The starting design is a 79-residue minibinder against a DUF3280 domain-containing protein from Paraburkholderia. Every structure and binding outcome here comes from computation, not measurement.

Target: MTVAAAPPAIALLDCVVIDDNAAYNDASVTQSQQARAAMASTELRARIDQRGLYKVADNRPAAALIDGFTKTQDLSACNGCELEIGRKLGVPRVGVCWVQKISNLILNINLRIEDTANGQVVFQRSVDIRGNTDQSWRRGVDALVGLLASEPDATH

Starting design: MVKEIEINGERYRVEIEKDEEKGLIIYKVYNADDEGELPLIAKLEVEPDITDEELEDLAKDIIYDYQLFGVEFFRKHFQ

Structure prediction before any mutation:
Amino acid sequence: MTVAAAPPAIALLDCVVIDDNAAYNDASVTQSQQARAAMASTELRARIDQRGLYKVADNRPAAALIDGFTKTQDLSACNGCELEIGRKLGVPRVGVCWVQKISNLILNINLRIEDTANGQVVFQRSVDIRGNTDQSWRRGVDALVGLLASEPDATH
Amino acid sequence: MVKEIEINGERYRVEIEKDEEKGLIIYKVYNADDEGELPLIAKLEVEPDITDEELEDLAKDIIYDYQLFGVEFFRKHFQ
């Protein structure tokens, strides 16, 4: 009888918000949205770890590197900066998360997971969020993790 | 349950109904300024642990988007 191998380690980056209409946001919307991105990041890490899909690494050893990249780049669309972070942390997988806000009714949350060594995408899914609320963002995270759990090749 | 909201001189109606079989709240926002048919702006299913304050804030946020970007923006993403 073989025992299942331990899940691979992953560096999950904080979710960022991509909002082409950000200039039109009331300040309270911007603040709530940033808090929701932090909440989504925490929930995503917790749910992935709790379900044993990946062993979620502590990103703090790469904090200075991450901060440096974040000052000049969008971590969801940088030229391999996410891979450099993964290599700094010594993990085989890196996860990039972003929420695309179309309006306060229509959003989507996205997760892309890559092989740290070569950048090969092993998982990429988008989940629709209807309504810019804490509840809808949490449901989006739950659905995204459910999709990850249903794709066994992604968690090798 | 029905609530009317006035924003920038225009009236909107928020309707909240329970779906007892699913244990969810059906949440609808309408443009109420027209005496004809009430155009539906948004329809959501939400879990009942959402607060009244959060529902009201969501309605205002949706209405502000509707006023700013117009009905065609919402129609692209509304069924």

The binder's fourth strand and two helices gather around the target's Asn104 and Leu105, which sit in a loop. The first helix also reaches target Tyr24 and Thr133, while the second lies against target Ile102, Ser103 and Ile106. Mutated positions always belong to the binder.

## Round 1

In the first helix, aspartate 65 goes to glutamate and leucine 68 to glutamine. Asp65 hydrogen-bonds to target Asn104, and Leu68 rests on target Tyr24. The variant is predicted to lower affinity and is dropped. It has no reliable placement; a longer acid may misalign the hydrogen bonds, but either mutation could be responsible.

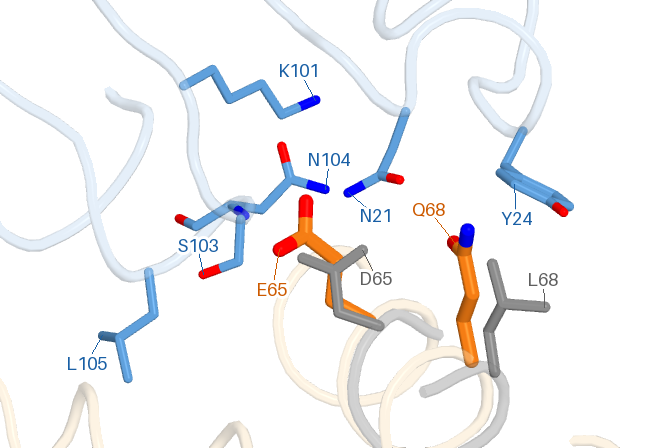
Aspartate 65 to glutamate and leucine 68 to glutamine, overlaid on the earlier pose near target Tyr24 and Asn104, with old side chains gray, new ones orange and target residues blue. Each close-up shows one of several predicted models, with close polar atoms joined by dashes; some don't hold up in repeat predictions, and the text doesn't count them.

## Round 2

Aspartate 65, the partner of target Asn104, goes to tryptophan, and phenylalanine 78, which grazes target Arg130, to glutamate. The variant behaves as a compromised binder in the prediction and is dropped. Its docking is uncertain, perhaps because an indole cannot accept hydrogen bonds as a carboxylate does.

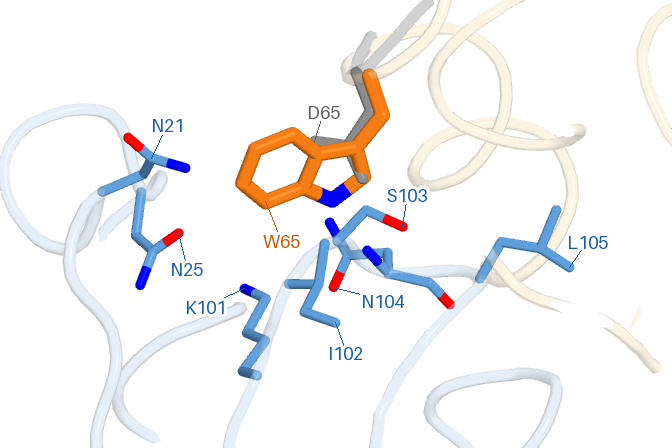
Aspartate 65 to tryptophan, overlaid on the earlier pose near target Ser103 and Asn104.

## Round 3

Aspartate 61, lying against target Asn104 from the first helix, goes to glutamate. This likely makes the binder looser than the running best, as modelled, so it is dropped. No dependable pose emerges. With charge unchanged, the extra length is the probable problem.

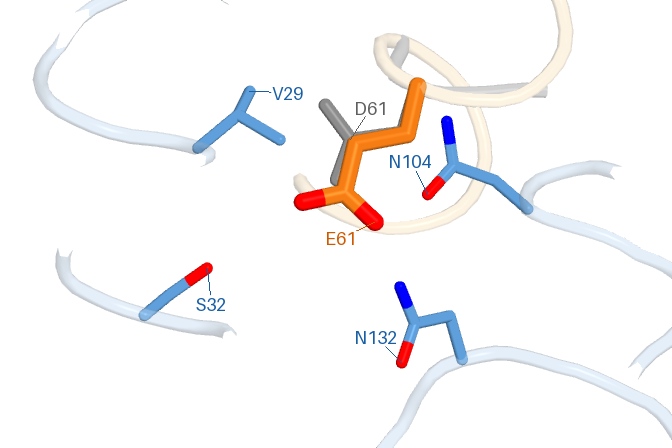
Aspartate 61 to glutamate near target Val29 and Asn104.

## Round 4

Aspartate 61 goes to serine, isoleucine 62 to glutamate and aspartate 65 to leucine. Both aspartates meet target Asn104, and Ile62 meets target Leu105. Predicted affinity falls, so the start remains the running best. The placement is unresolved, but offering charge to a leucine and hydrocarbon to an asparagine plausibly mismatches both.

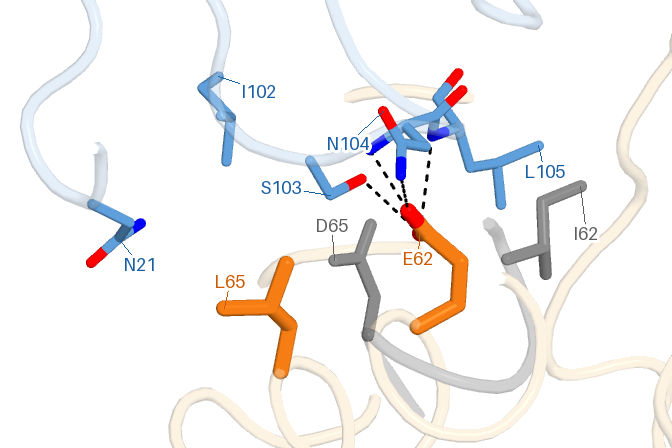
Isoleucine 62 to glutamate and aspartate 65 to leucine near target Asn104 and Leu105.

## Round 5

Aspartate 61, beside target Asn104, goes to asparagine, and tyrosine 64, with no steady partner, to arginine. The modelled variant behaves as an improved binder and becomes the running best. Asn61 keeps its contact, Arg64 forms a salt bridge with target Asp26, and binder Glu47 gains one with target Arg139. Charge pairing probably helps, though neither mutation is tested alone.

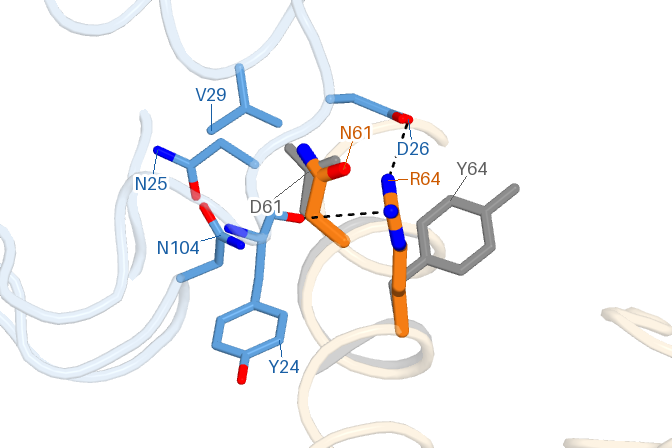
Aspartate 61 to asparagine and tyrosine 64 to arginine near target Asp26 and Asn104.

## Round 6

Aspartate 57, a first-helix residue without a lasting contact, goes to asparagine, and asparagine 61, against target Asn104, returns to aspartate. The pair is expected to make the binder tighter and is kept. Both positions engage as before, while binder Leu58 gains target Asn132 and binder Lys43 loses a backbone hydrogen bond to target Arg130. These contacts don't clearly explain the gain.

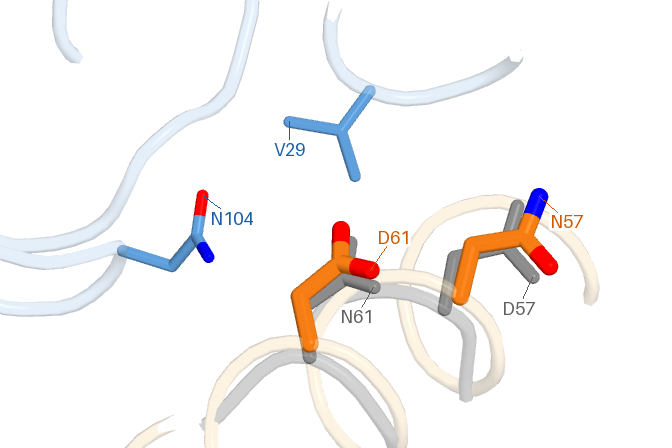
Aspartate 57 to asparagine and asparagine 61 to aspartate, with target Val29 and Asn104.

## Round 7

Isoleucine 62, on target Leu105, goes to valine, and leucine 68, on target Tyr24, to isoleucine. The variant is computed to be strongly affinity-lowering and is dropped. The binder shifts, Ile68 loses Tyr24, and Val62 still reaches Leu105. The smaller valine may fill that space less well.

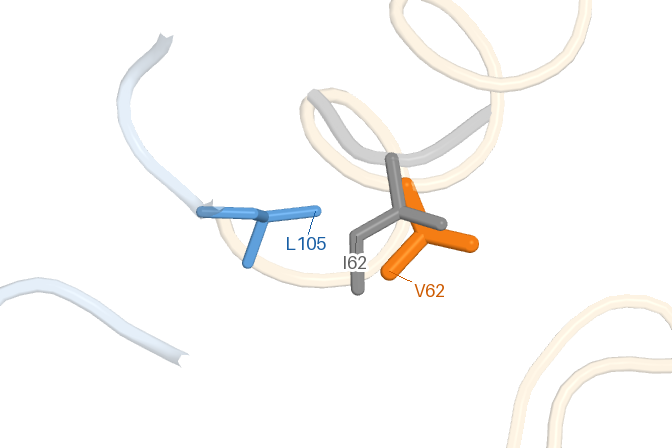
Isoleucine 62 to valine beside target Leu105, with the old binder overlaid on the new pose.

## Round 8

Leucine 24, in the third strand with no steady contact, goes to glutamine, leucine 68 to isoleucine and histidine 77 to tyrosine. Leu68 touches target Tyr24, and His77 target Ile106. The variant behaves as a better binder in the prediction, and all three carry forward.

Ile68 and Tyr77 keep those partners in a shifted pose. Binder Asp61 gains target Leu105 and binder Arg64 gains target Val29 and Asn104, while the fourth strand loses packing. Credit can't be divided, but Ile68 is evidently tolerated here, which casts suspicion on the valine in round 7.

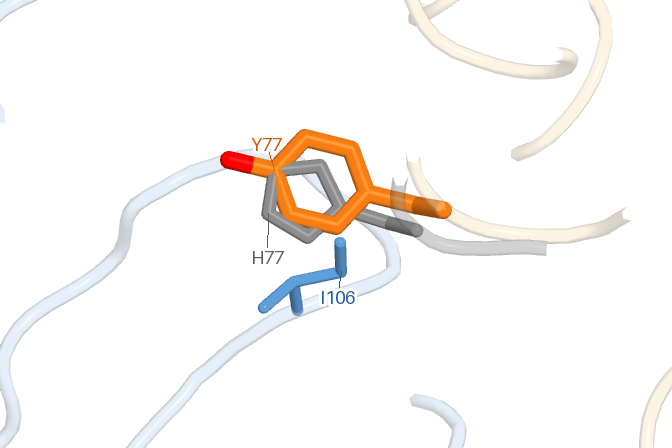
Histidine 77 to tyrosine beside target Ile106.

## Round 9

Isoleucine 68, against target Tyr24, goes to phenylalanine. This likely makes the binder much looser, by the calculation, so isoleucine stays. Phe68 touches target Asn21 and Tyr24, but binder Arg64 loses target Asn104. The ring may be too bulky for the helix to seat closely.

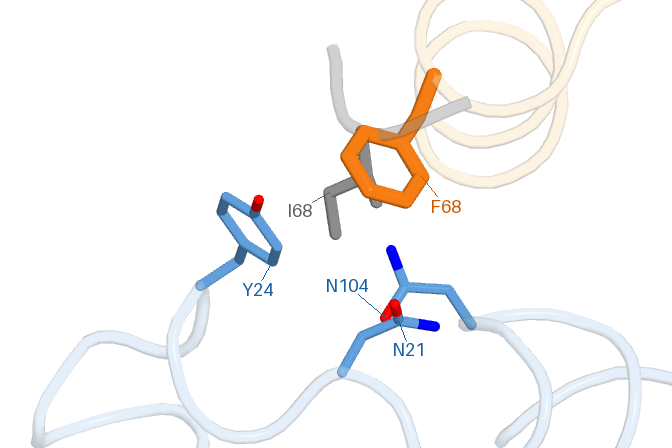
Isoleucine 68 to phenylalanine near target Asn21, Tyr24 and Asn104.

## Round 10

Glutamate 45, in the fourth strand and now without a steady partner, goes to leucine, and phenylalanine 69, on target Asn21 and Ser103, to leucine. Predicted affinity drops sharply, and neither is kept. In a shifted pose, Leu45 only brushes target Arg139 and Leu69 target Tyr24. Losing the ring's broad packing surface is a plausible cause.

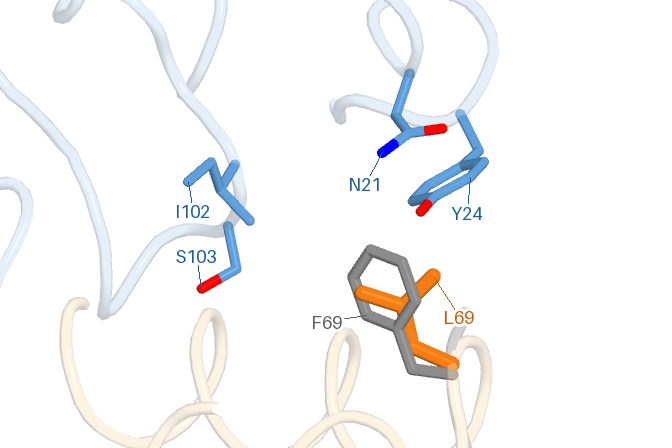
Phenylalanine 69 to leucine near target Asn21, Tyr24 and Ser103.

## Round 11

Glutamate 54, lacking a stable contact, goes to leucine, and aspartate 65 to proline. Asp65 by now hydrogen-bonds to target Ser103 and Asn104 and to the backbone of Asn104 and Leu105. The modelled variant behaves as a severely compromised binder and is dropped. It finds no convincing pose. Proline cannot replace those bonds and probably distorts the helix too.

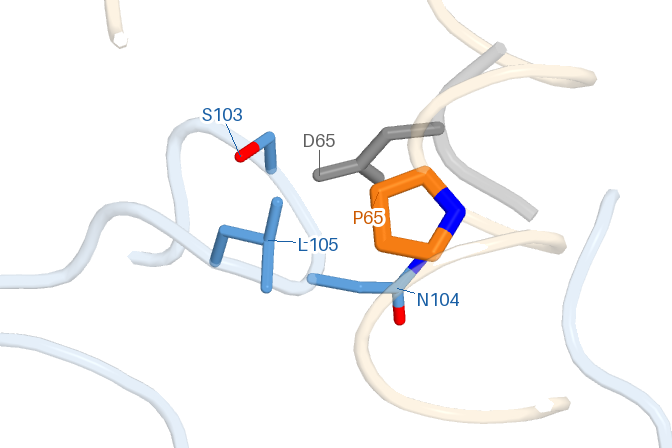
Aspartate 65 to proline, overlaid on the earlier pose near target Ser103, Asn104 and Leu105.

## Round 12

Glutamate 47 goes to lysine, isoleucine 62 to threonine and phenylalanine 74 to proline. Glu47 touches target Gln135 from a loop, and the other two touch target Leu105. The set is expected to make the binder far looser and is dropped. Without a trustworthy pose, the candidate causes are lost hydrophobic packing, a disrupted second helix and repulsion from target Arg139.

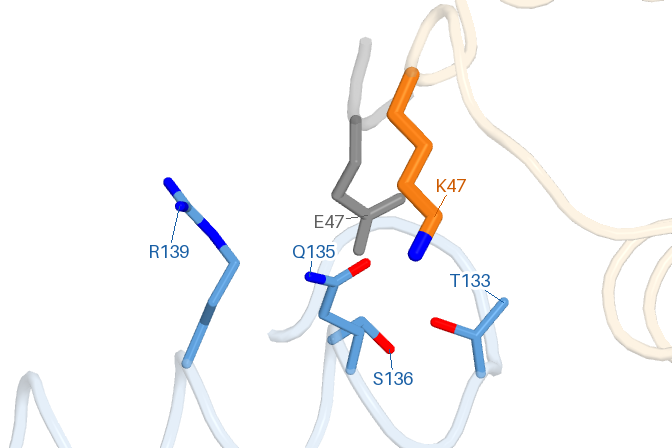
Glutamate 47 to lysine, overlaid on the earlier pose near target Gln135 and Arg139.

## Round 13

Leucine 44, skimming target Leu105 from the fourth strand, goes to lysine, and phenylalanine 69, on target Asn21 and Ser103, to histidine. The variant is predicted to be strongly affinity-lowering and is dropped. Lys44 hydrogen-bonds to the Leu105 backbone, but His69 makes only glancing contacts. As in round 10, position 69 seems to need phenylalanine's bulk.

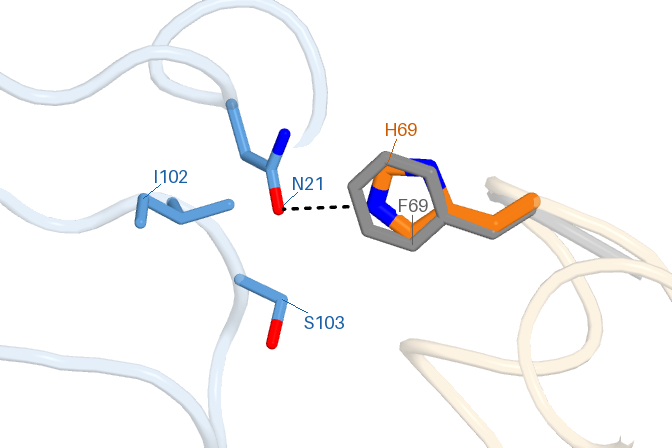
Phenylalanine 69 to histidine near target Asn21, Ile102 and Ser103.

## Round 14

Aspartate 49 goes to asparagine, isoleucine 62 to lysine and phenylalanine 69 to leucine. On the target, they respectively graze Gln135, touch Leu105, and cover Asn21 and Ser103. The variant behaves as a much poorer binder in the calculation and is dropped. Its placement is uncertain; a charge beside Leu105 may compound the loss of the ring.

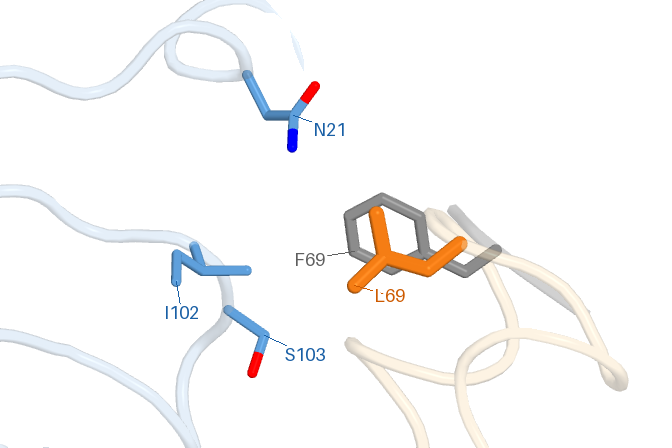
Phenylalanine 69 to leucine near target Asn21, Ile102 and Ser103.

## Round 15

Glutamate 45, which has no consistent target contact, goes to proline. This likely makes the binder much looser, as modelled, so glutamate stays. Pro45 has no steady partner either, and binder Asp49 even gains a salt bridge with target Arg139. The contacts don't explain the loss, though proline may disturb the strand's backbone pairing.

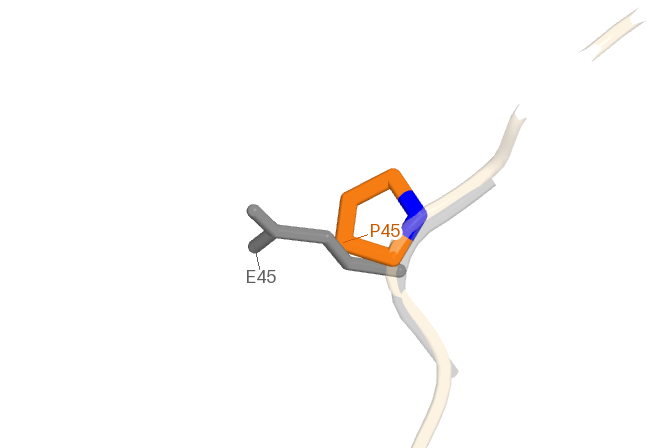
Glutamate 45 to proline, with the old binder overlaid on the new pose.

## Round 16

Isoleucine 62, against target Leu105, goes to phenylalanine. Computed affinity falls steeply, and isoleucine stays. Phe62 still meets Leu105, but binder Arg64 loses both its salt bridge to target Asp26 and its contact with target Asn104. Together with the valine variant, this suggests a narrow size preference at position 62.

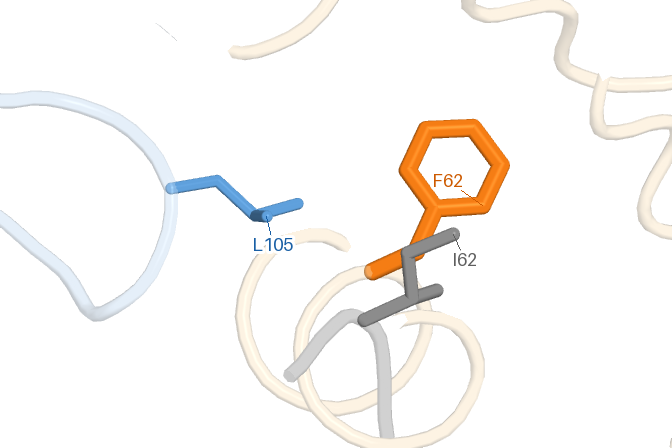
Isoleucine 62 to phenylalanine beside target Leu105.

## Round 17

Leucine 40, in the fourth strand with no steady target contact, goes to phenylalanine. The variant behaves as an improved binder in the prediction and is kept. Phe40 has no steady partner itself, but binder Phe78 now rests against target Arg130. The effect is probably indirect, perhaps through the binder's internal packing.

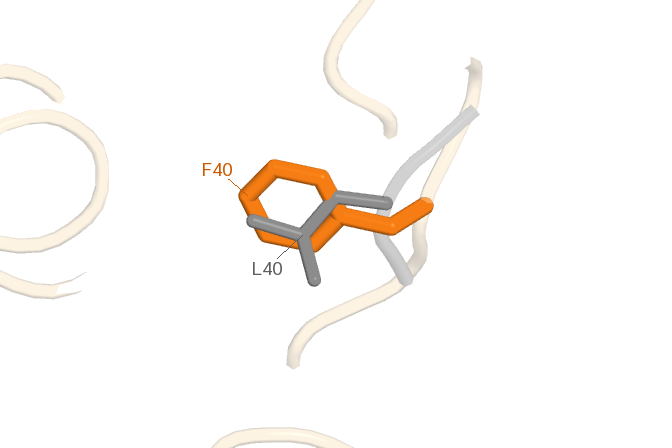
Leucine 40 to phenylalanine, with no target residue close enough to draw.

## Round 18

Aspartate 65 and phenylalanine 74 each go to glutamine, and tyrosine 77 to glutamate. Asp65 hydrogen-bonds to the target loop, Phe74 touches target Leu105, and Tyr77 lies on target Ile106 with a backbone hydrogen bond to target Arg130. The set is expected to make the binder far looser and is dropped. No pose is reliable, plausibly because polar anchoring and aromatic packing are disrupted together.

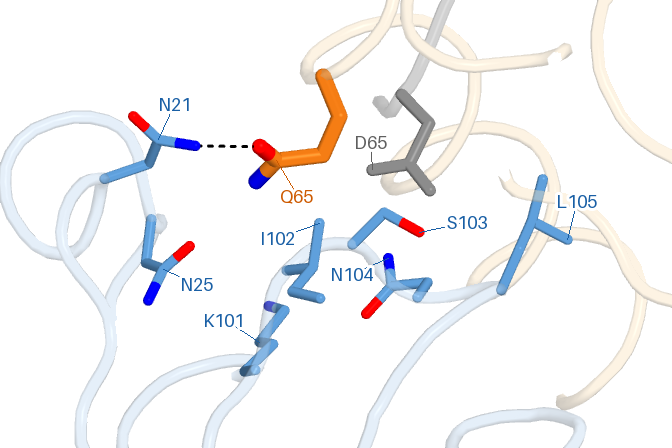
Aspartate 65 to glutamine near target Ser103, Asn104 and Leu105.

## What the predictions favor

The best design comes from round 17 and is predicted to bind far better than the start, with a confidently modelled interface. It carries Gln24, Phe40, Asn57, Arg64, Ile68 and Tyr77.

Final design: MVKEIEINGERYRVEIEKDEEKGQIIYKVYNADDEGELPFIAKLEVEPDITDEELENLAKDIIRDYQIFGVEFFRKYFQ

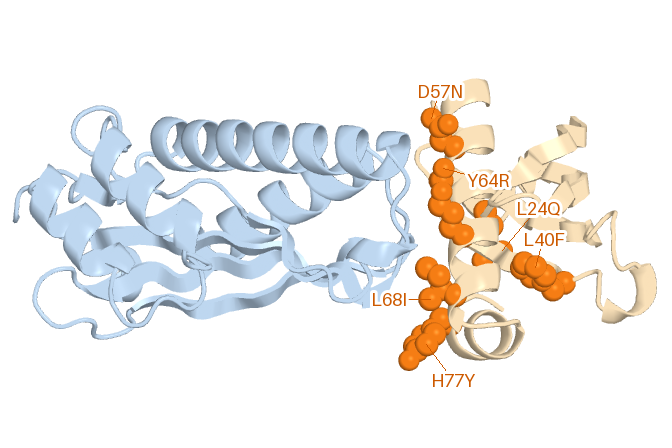
The final complex, with the target pale blue, the binder pale orange and side chains that differ from the start as orange spheres.

The predictions favor short polar side chains against target Ser103 to Leu105, with binder Asp65 supplying hydrogen bonds and Asp61 packing alongside. Around them belong hydrophobic groups: Ile62 and Phe74 on target Leu105, Phe69 on target Ser103, and Phe73, Tyr77 and Phe78 on target Ile106. At the edges, they favor Arg64 opposite target Asp26 and a medium aliphatic residue at 68 against target Tyr24.

They disfavor a longer acid at 61, phenylalanine at 62 or 68, and proline in the strand at 45. Every variant replacing Asp65, Phe69 or Phe74, or making position 62 polar, also has weaker predicted binding, though always alongside other mutations.